User: The target is a bacterial MORN repeat variant.

Target sequence: MKALLFFSCYLMVATLVTSDGGNITNEKISLEGVWELQNQQMYEDGTVSEIMENENGYRQVKMYSKGKVMWTRNDPSDSNEWFGYGTYTIKNGMLEERLEYASGPMMKVVDTTQVFRFELVMEKKAYQQIQLDDDGNRFHGESYTRVE

Starting nanobody, numbered sequentially rather than by an antibody scheme: QVQLQESGGGLVQAGGSLRLSCAASERTRRIRIYGWFRQGPGKEREFAAAISRGTPNTYYADSVKGRFTISRDNDKNTVYLQMNSLKPDDTAVYYCAAARFFGISYLINPDKYEYWGQGTQVTVSS

Predicted starting complex, target first:
């Protein structure tokens, strides 16, 4: 069986031809769907320095559909409710999200003019969004696995 | 161990301005966020402002938006809070705080901050 080629979820363009005339598989890798937060990463000098696991029933789910994003959090240790809804785009390998509205606690600390930017690392059943620092180095990441 | 020291508090007339400083003793443990909290007489400690150490993002409580500005100088390990148009309700002890954890939803929660200063008093007279 010949090897197969894939492109990233940034709307990988399926190719009809490989460099050696081999077959390719046209699979789209896309944010479309439902994703659950698995853990978070703190970065130092370009490498992960600490992995922060979810604790005590903490869950966060993100949904992406047709340019829209929403997320909800369940945190039994927090009396505040946290959720957001808005739009997203992907430009040059960067995920950009803009809030249209969110839970009250969220709206008290952000406004709808902010654009949240992340380096996007995509696989078929997992993705990572990584905030970069002022120098373009990785700073903080969130890892998700696909629910649907 | 990071130690945080606030300065710049004092007595000011309503409508006036103050600038608070928070000096960190060293750059250790990969601090990701700095925050300012305040505690008025008989009140709980509440979030005022936060700034990411590594990105341009800043965050403000509704009660201070447009009047307070947070900034940082990473070379000096110092965070500033410029407070303009001060009101008597801004009277409080102001605390600087720092954390390794980063998350917008967590930045208002004082329990998520690992390091705290002793506080500096701000009193706004009418």
């Amino acid at each position: 069986m010949k090897a197969l080629l894939f492109f990233s979820c940034y709307l990988m363009v399926a190719t009809l031809v490989t460099s050696d005339g081999g077959n390719i598989t046209n699979e789209k890798i896309s944010l479309e769907g439902v994703w659950e937060l698995q853990n978070q990463q703190m970065y130092e000098d370009g490498t992960v320095s600490e992995i922060m696991e979810n604790e005590n029933g903490y869950r966060q789910v993100k949904m992406y559909s047709k340019g829209k994003v929403m997320w909800t959090r369940n945190d039994p240790s927090d009396s505040n409710e946290w959720f957001g809804y808005g739009t997203y785009t992907i430009k040059n390998g960067m995920l950009e999200e803009r809030l249209e509205y969110a839970s009250g606690p969220m709206m008290k600390v952000v406004d709808t003019t902010q654009v949240f930017r992340f380096e996007l690392v995509m696989e078929k059943k997992a993705y990572q969004q990584i905030q970069l620092d002022d120098d373009g180095n990785r700073f903080h990441g969130e890892s998700y696995t696909r629910v649907e | 161990q990071v130690q945080l020291q606030e300065s710049g508090g004092g007595l000011v007339q309503a409508g006036g301005s103050l600038r608070l400083s928070c000096a960190a003793s060293e750059r250790t443990r990969r601090i990701r966020i700095y925050g300012w909290f305040r505690q008025g007489p008989g009140k709980e400690r509440e979030f005022a402002a936060a700034i990411s150490r590594g990105t341009p993002n800043t965050y403000y409580a509704d009660s201070v938006k447009g009047r307070f500005t947070i900034s940082r100088d990473n070379d000096k390990n110092t965070v500033y809070l410029q407070m303009n148009s001060l009101k008597p309700d801004d009277t409080a002890v102001y605390y600087c705080a720092a954390a390794r954890f980063f998350g917008i939803s967590y930045l208002i929660n004082p329990d998520k901050y690992e390091y705290w200063g002793q506080g500096t008093q701000v009193t706004v007279s009418s």

Expert: All structures and outcomes here are computed predictions of the binding interface, not measurements.

User: What does Y106W+I108N do in the binder's CDR3?

Expert: Tyr106 has no stable contact, while Ile108 rests against target Trp82 and Val109. The mutant is predicted to bind more weakly than its parent, the starting design. It cannot be placed reliably on the target, so lost hydrophobic packing is only a possible reason, and neither edit can be singled out.

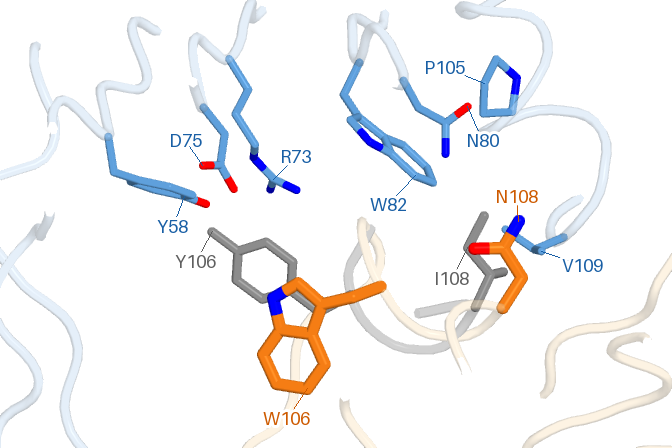
Y106W+I108N near target Trp82 and Val109, with old side chains gray, new ones orange and target residues blue. The close-ups each come from a single predicted structure, whose polar contacts are dashed; the text goes by what most predictions agree on, which may be fewer bonds.

User: What about S52M+F101V?

Expert: Binder Ser52 in CDR2 grazes target Phe139, and Phe101 in CDR3 lies against target Met52. The pair is predicted to be neutral, so the parent stays. Neither new side chain makes a lasting contact. Binder Arg29 and Arg32 gain salt bridges to target Glu44 and Glu50, perhaps offsetting lost packing.

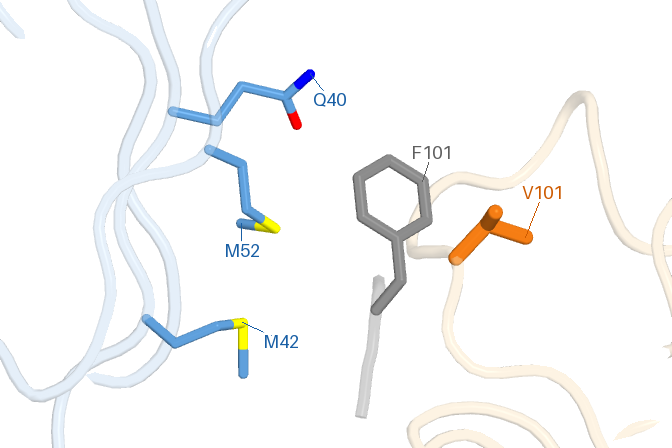
F101V beside target Gln40, Met42 and Met52.

User: And G54P+F102W?

Expert: Gly54 in CDR2 shares a backbone hydrogen bond with target Asp134. Phe102 in CDR3 contacts target Gln131, Phe139 and His140, its backbone bonding to the histidine. Predicted binding is much stronger, and this becomes the parent. Pro54 packs against target Asp133 and Phe139, and Trp102 against Met42, Phe139 and His140, though both hydrogen bonds disappear. The larger indole may fill this patch better, but the mutant cannot separate the two edits.

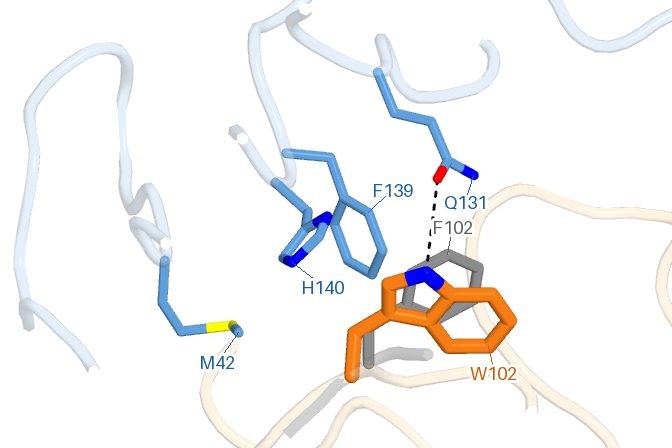
F102W among target Met42, Gln131, Phe139 and His140.

User: How does S105L fare?

Expert: Ser105 in CDR3 hydrogen-bonds to target Arg73 and sits against Trp82. The mutant is a far poorer predicted binder and is dropped. No reliable bound arrangement emerges, but leucine lacks a hydroxyl and may be too bulky here.

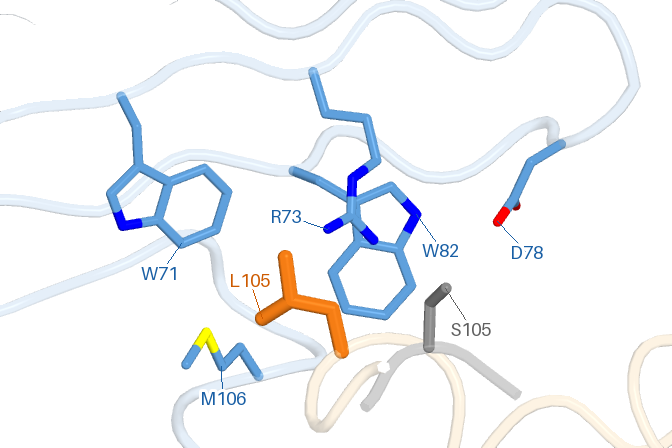
S105L near target Arg73, Asp78 and Trp82.

User: What happens with N109R?

Expert: Binder Asn109 in CDR3 only brushes target Asp78. The edit is predicted to be beneficial and is carried forward. Arg109 forms salt bridges with target Asp75 and Asp78, packs against the latter and hydrogen-bonds to Ser77. A long, positive side chain appears to suit this acidic loop.

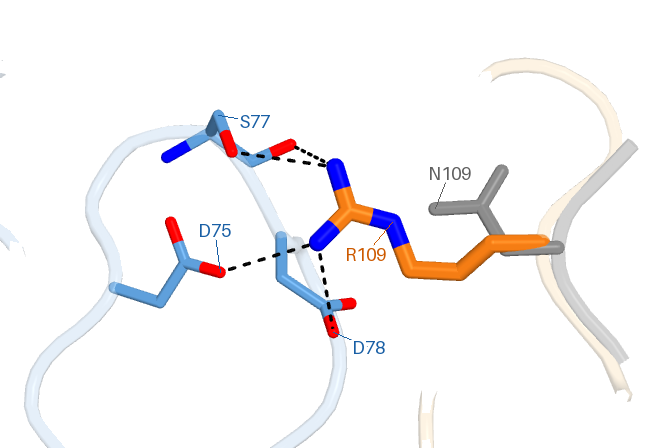
N109R beside target Asp75, Ser77 and Asp78.

User: What does P54G do?

Expert: Binder Pro54 currently leans on target Phe139. With glycine restored, the mutant is predicted to bind much more tightly and becomes the parent. The backbone bond to target Asp134 returns, and binder Thr55, Pro56 and Asn57 gain contacts with target Phe139, Gln114 and Val109, respectively. Proline's rigidity at 54 probably keeps CDR2 from settling, which suggests that an unhelpful edit can ride along in a successful pair.

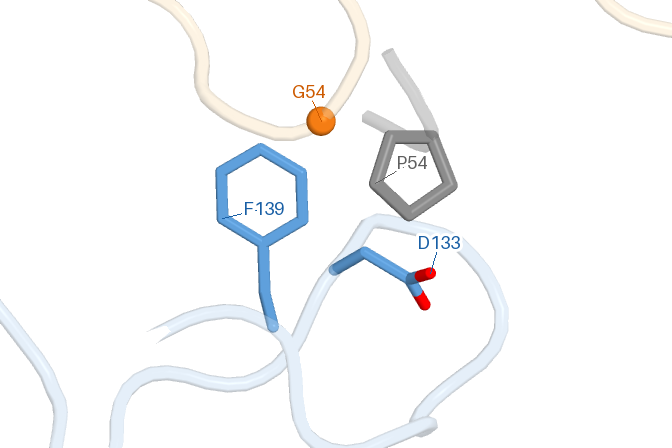
P54G near target Asp133 and Phe139.

User: How about F101H?

Expert: Binder Phe101 now lies against target Met42, Glu50 and Met52. Predicted binding is weaker, so phenylalanine stays. His101 hydrogen-bonds to target Glu50 and keeps Met52 but loses Met42, and several CDR2 contacts go. A polar ring may suit the methionines less well. That fits the earlier tolerance of nonpolar valine, although valine came with another edit on a different parent.

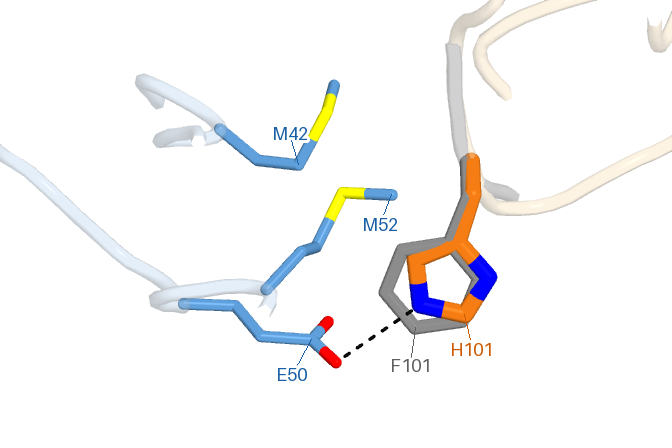
F101H among target Met42, Glu50 and Met52.

User: And R109K?

Expert: Binder Arg109 bridges target Asp75 and Asp78. The edit is predicted to be strongly deleterious and is discarded. Lys109 pairs only with Asp78, and CDR2 loses contacts too. Charge alone seems insufficient, as arginine's broad guanidinium group can span two carboxylates more readily than lysine's single amine.

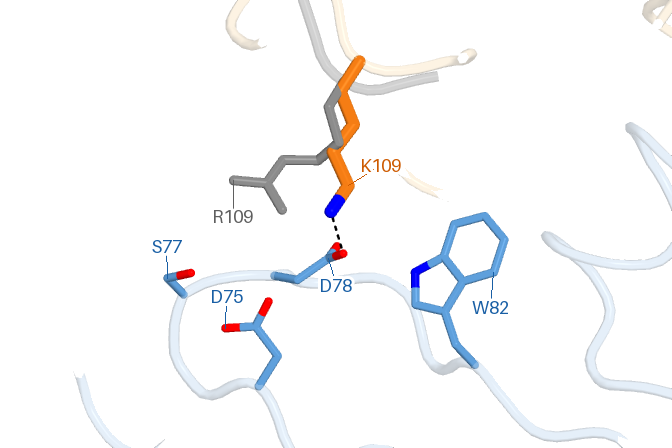
R109K near target Asp75, Ser77 and Asp78.

User: What comes of W102R?

Expert: Binder Trp102 nestles against target Met42, Phe139 and His140. The mutant is predicted to bind far more weakly, leaving the parent in place. Arg102 turns to target Met52 and Glu55, forming a salt bridge with the latter, and the binder shifts. The new charge pair apparently cannot replace the aromatic packing.

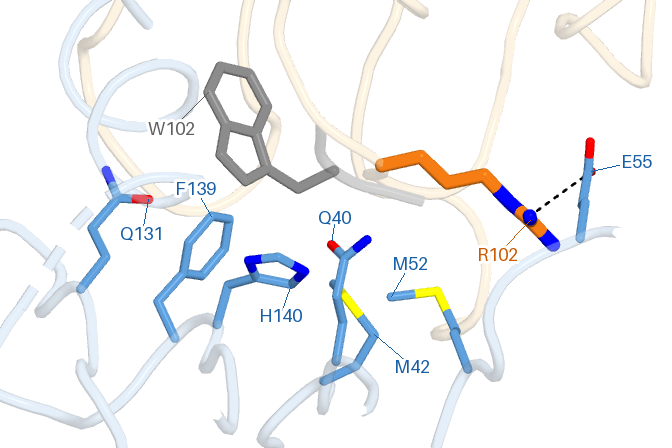
W102R with target Met42, Met52, Glu55, Phe139 and His140.

User: What about P56S?

Expert: Pro56 in CDR2 rests on target Gln114. Serine makes a poorer predicted binder and is not kept. It hydrogen-bonds to target Asp134, but binder Thr55 loses its packing and Asn57 loses two hydrogen bonds. At this position, proline may hold the loop in a useful shape.

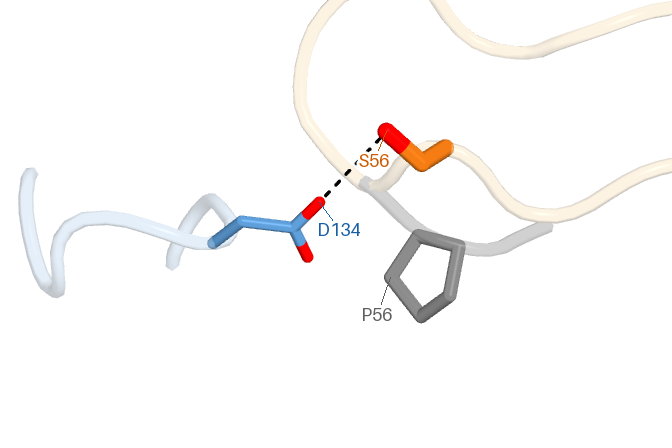
P56S near target Asp134, with the old binder laid onto the new pose.

User: How does W102F+R109Q turn out?

Expert: Binder Trp102 contacts target Met42, Phe139 and His140, while Arg109 pairs with target Asp75 and Asp78. Predicted binding is much weaker, and the parent stands. The binder shifts, Phe102 trades target Met42 for Gln131, and Gln109 offers only a hydrogen bond to target Asp78. Either edit could be responsible.

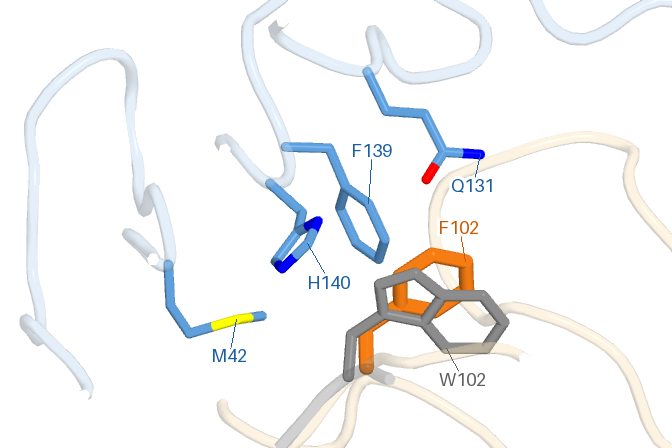
W102F among target Met42, Gln131, Phe139 and His140.

User: And R109Q alone?

Expert: This replaces the same arginine, which bridges target Asp75 and Asp78, while leaving binder Trp102. It is predicted to be strongly deleterious and is dropped. Gln109 hydrogen-bonds to target Asp78 and other contacts hold, pointing to the lost salt bridges. Since this edit alone causes a large loss, the cost of W102F remains unclear.

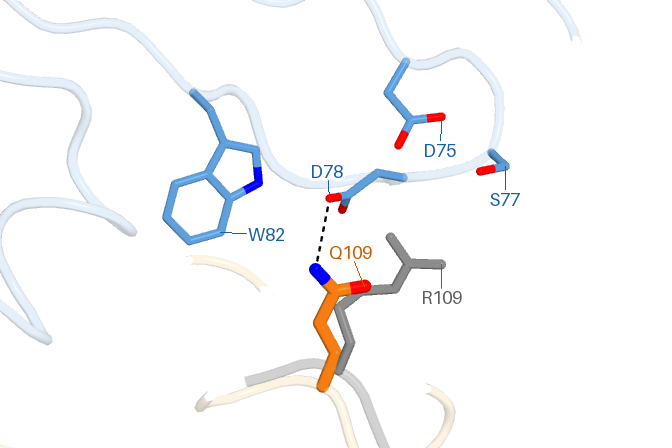
R109Q beside target Asp75, Ser77 and Asp78.

User: What does R32K do?

Expert: Arg32 in CDR1 hydrogen-bonds to the backbone of target Tyr43 and lies against Phe139. Predicted binding is about the same, so the parent is retained. Lys32 preserves both contacts, though binder Trp102 loses target Met42. Either long, positive side chain seems adequate here.

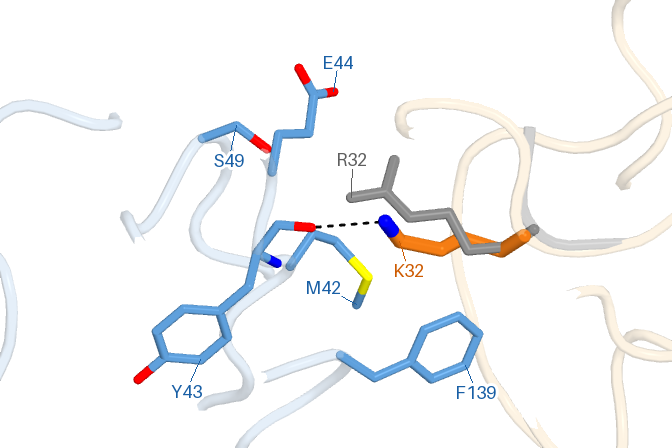
R32K near target Met42, Tyr43 and Phe139.

User: How about Y106I?

Expert: In this parent, binder Tyr106 presses against target Met52. The mutant is a much poorer predicted binder and is set aside. Ile106 scarcely reaches that methionine, and CDR2 loses contacts. A shorter, branched side chain probably cannot supply the ring's reach and flat surface.

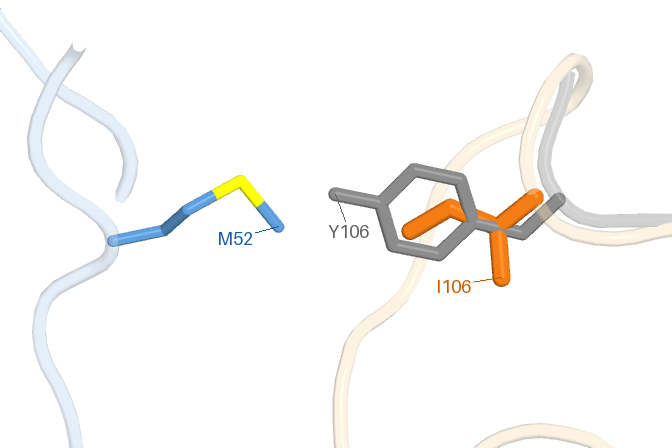
Y106I beside target Met52.

User: What happens with R32K+P56S?

Expert: Binder Arg32 touches target Tyr43 and Phe139, and Pro56 touches target Gln114. This mutant is predicted to bind more weakly, so neither edit is kept. Lys32 holds its contacts and adds target Met42, while Ser56 only skims target Asp134 and binder Asn57 loses its bond to Gln114. The single mutants suggest that P56S accounts for the loss.

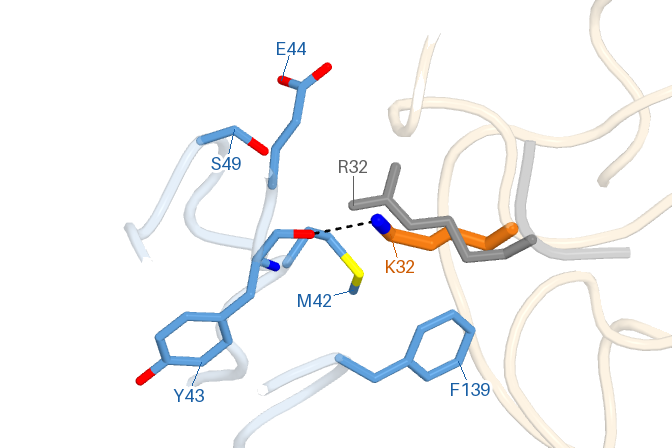
R32K with target Met42, Tyr43, Glu44 and Phe139.

User: And R32Y?

Expert: Binder Arg32 again starts against target Phe139 and the backbone of Tyr43. Predicted binding is far weaker, and arginine stays. Tyr32 packs against target Met42 and Phe139 and hydrogen-bonds to Glu44, but the Tyr43 bond goes, along with contacts from binder residues 54 to 56. The stiff, uncharged ring may unsettle CDR2.

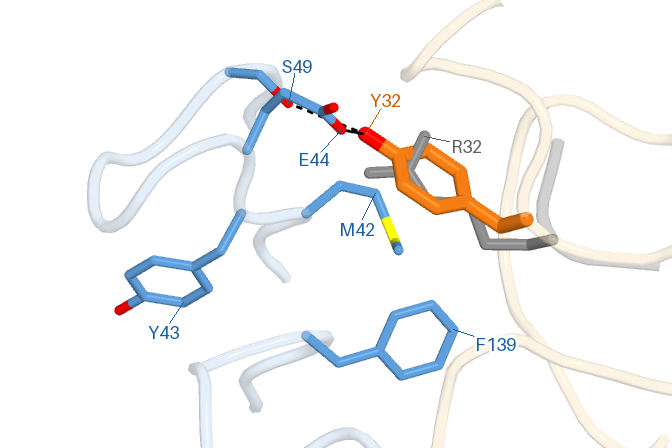
R32Y among target Met42, Tyr43, Glu44 and Phe139.

User: What about G54Y?

Expert: Binder Gly54 has its backbone bond to target Asp134. The edit is predicted to be neutral and is not adopted. Tyr54 lies against target Asp133 and Phe139, while Asp134 loses both that bond and its salt bridge with binder Arg72. The added packing may balance those losses.

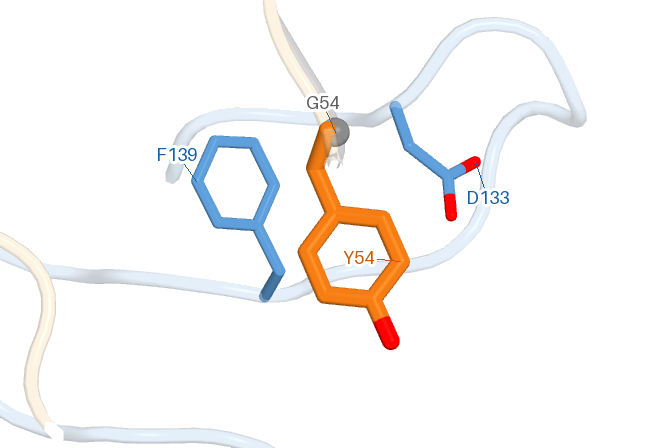
G54Y beside target Asp133 and Phe139.

User: How does G54R+N57Q fare?

Expert: Binder Gly54 bonds to target Asp134, and Asn57 to target Gln114 and the backbone of Val109. Together the edits are predicted to be deleterious, so the parent stays. Arg54 keeps the backbone bond and adds a salt bridge to target Asp133, packing against Phe139, and bonds to the Tyr43 and Arg138 backbones. Gln57 loses both of asparagine's bonds and hardly reaches target Gln131. That loss may outweigh the gains, but neither edit is tested alone.

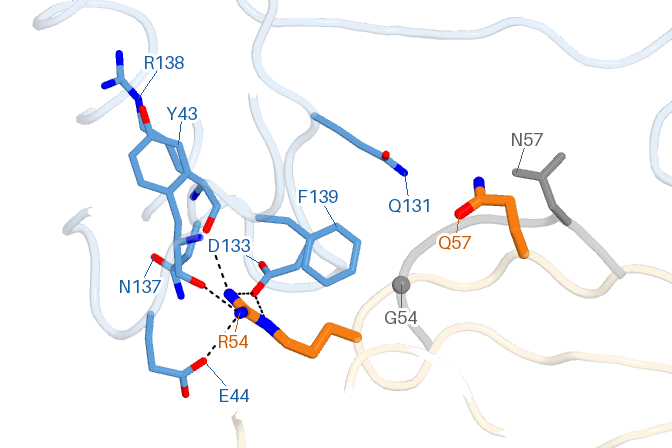
G54R+N57Q near target Tyr43, Gln131, Asp133, Arg138 and Phe139.

User: Which design is best overall, and what does this target want?

Expert: The best carries F102W+N109R and is predicted to bind much more tightly than the starting nanobody.

Final sequence: QVQLQESGGGLVQAGGSLRLSCAASERTRRIRIYGWFRQGPGKEREFAAAISRGTPNTYYADSVKGRFTISRDNDKNTVYLQMNSLKPDDTAVYYCAAARFWGISYLIRPDKYEYWGQGTQVTVSS

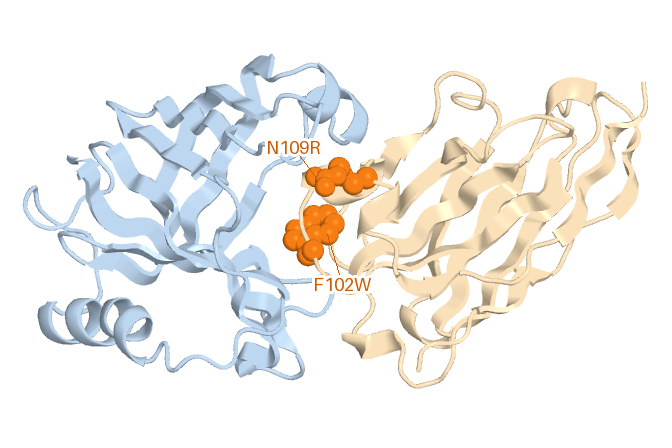
The final complex, with the target pale blue, the binder pale orange and the F102W+N109R side chains as orange spheres.

The predictions favor an interface led by CDR3. The clearest preference is for arginine at binder position 109, reaching both target Asp75 and Asp78. They also favor tryptophan at 102 against target Met42, Phe139 and His140, although its advantage over phenylalanine is never isolated. Binder Phe101 and Tyr106 suit target Met52, and small, polar Ser105 suits target Arg73 and Trp82. Hydrophobic binder Ile108 probably helps against that same tryptophan.

In the binder's CDR2, the predictions favor glycine at 54, with tyrosine tolerated, proline at 56 and, less certainly, asparagine at 57. In CDR1, position 32 accepts arginine or lysine.

They disfavor lysine or glutamine at binder position 109, isoleucine at 106, leucine at 105, arginine at 102, histidine at 101, serine at 56, proline at 54 and tyrosine at 32. Several of these make new contacts while established ones disappear, so the predictions favor edits that add an interaction and leave the neighboring loops seated.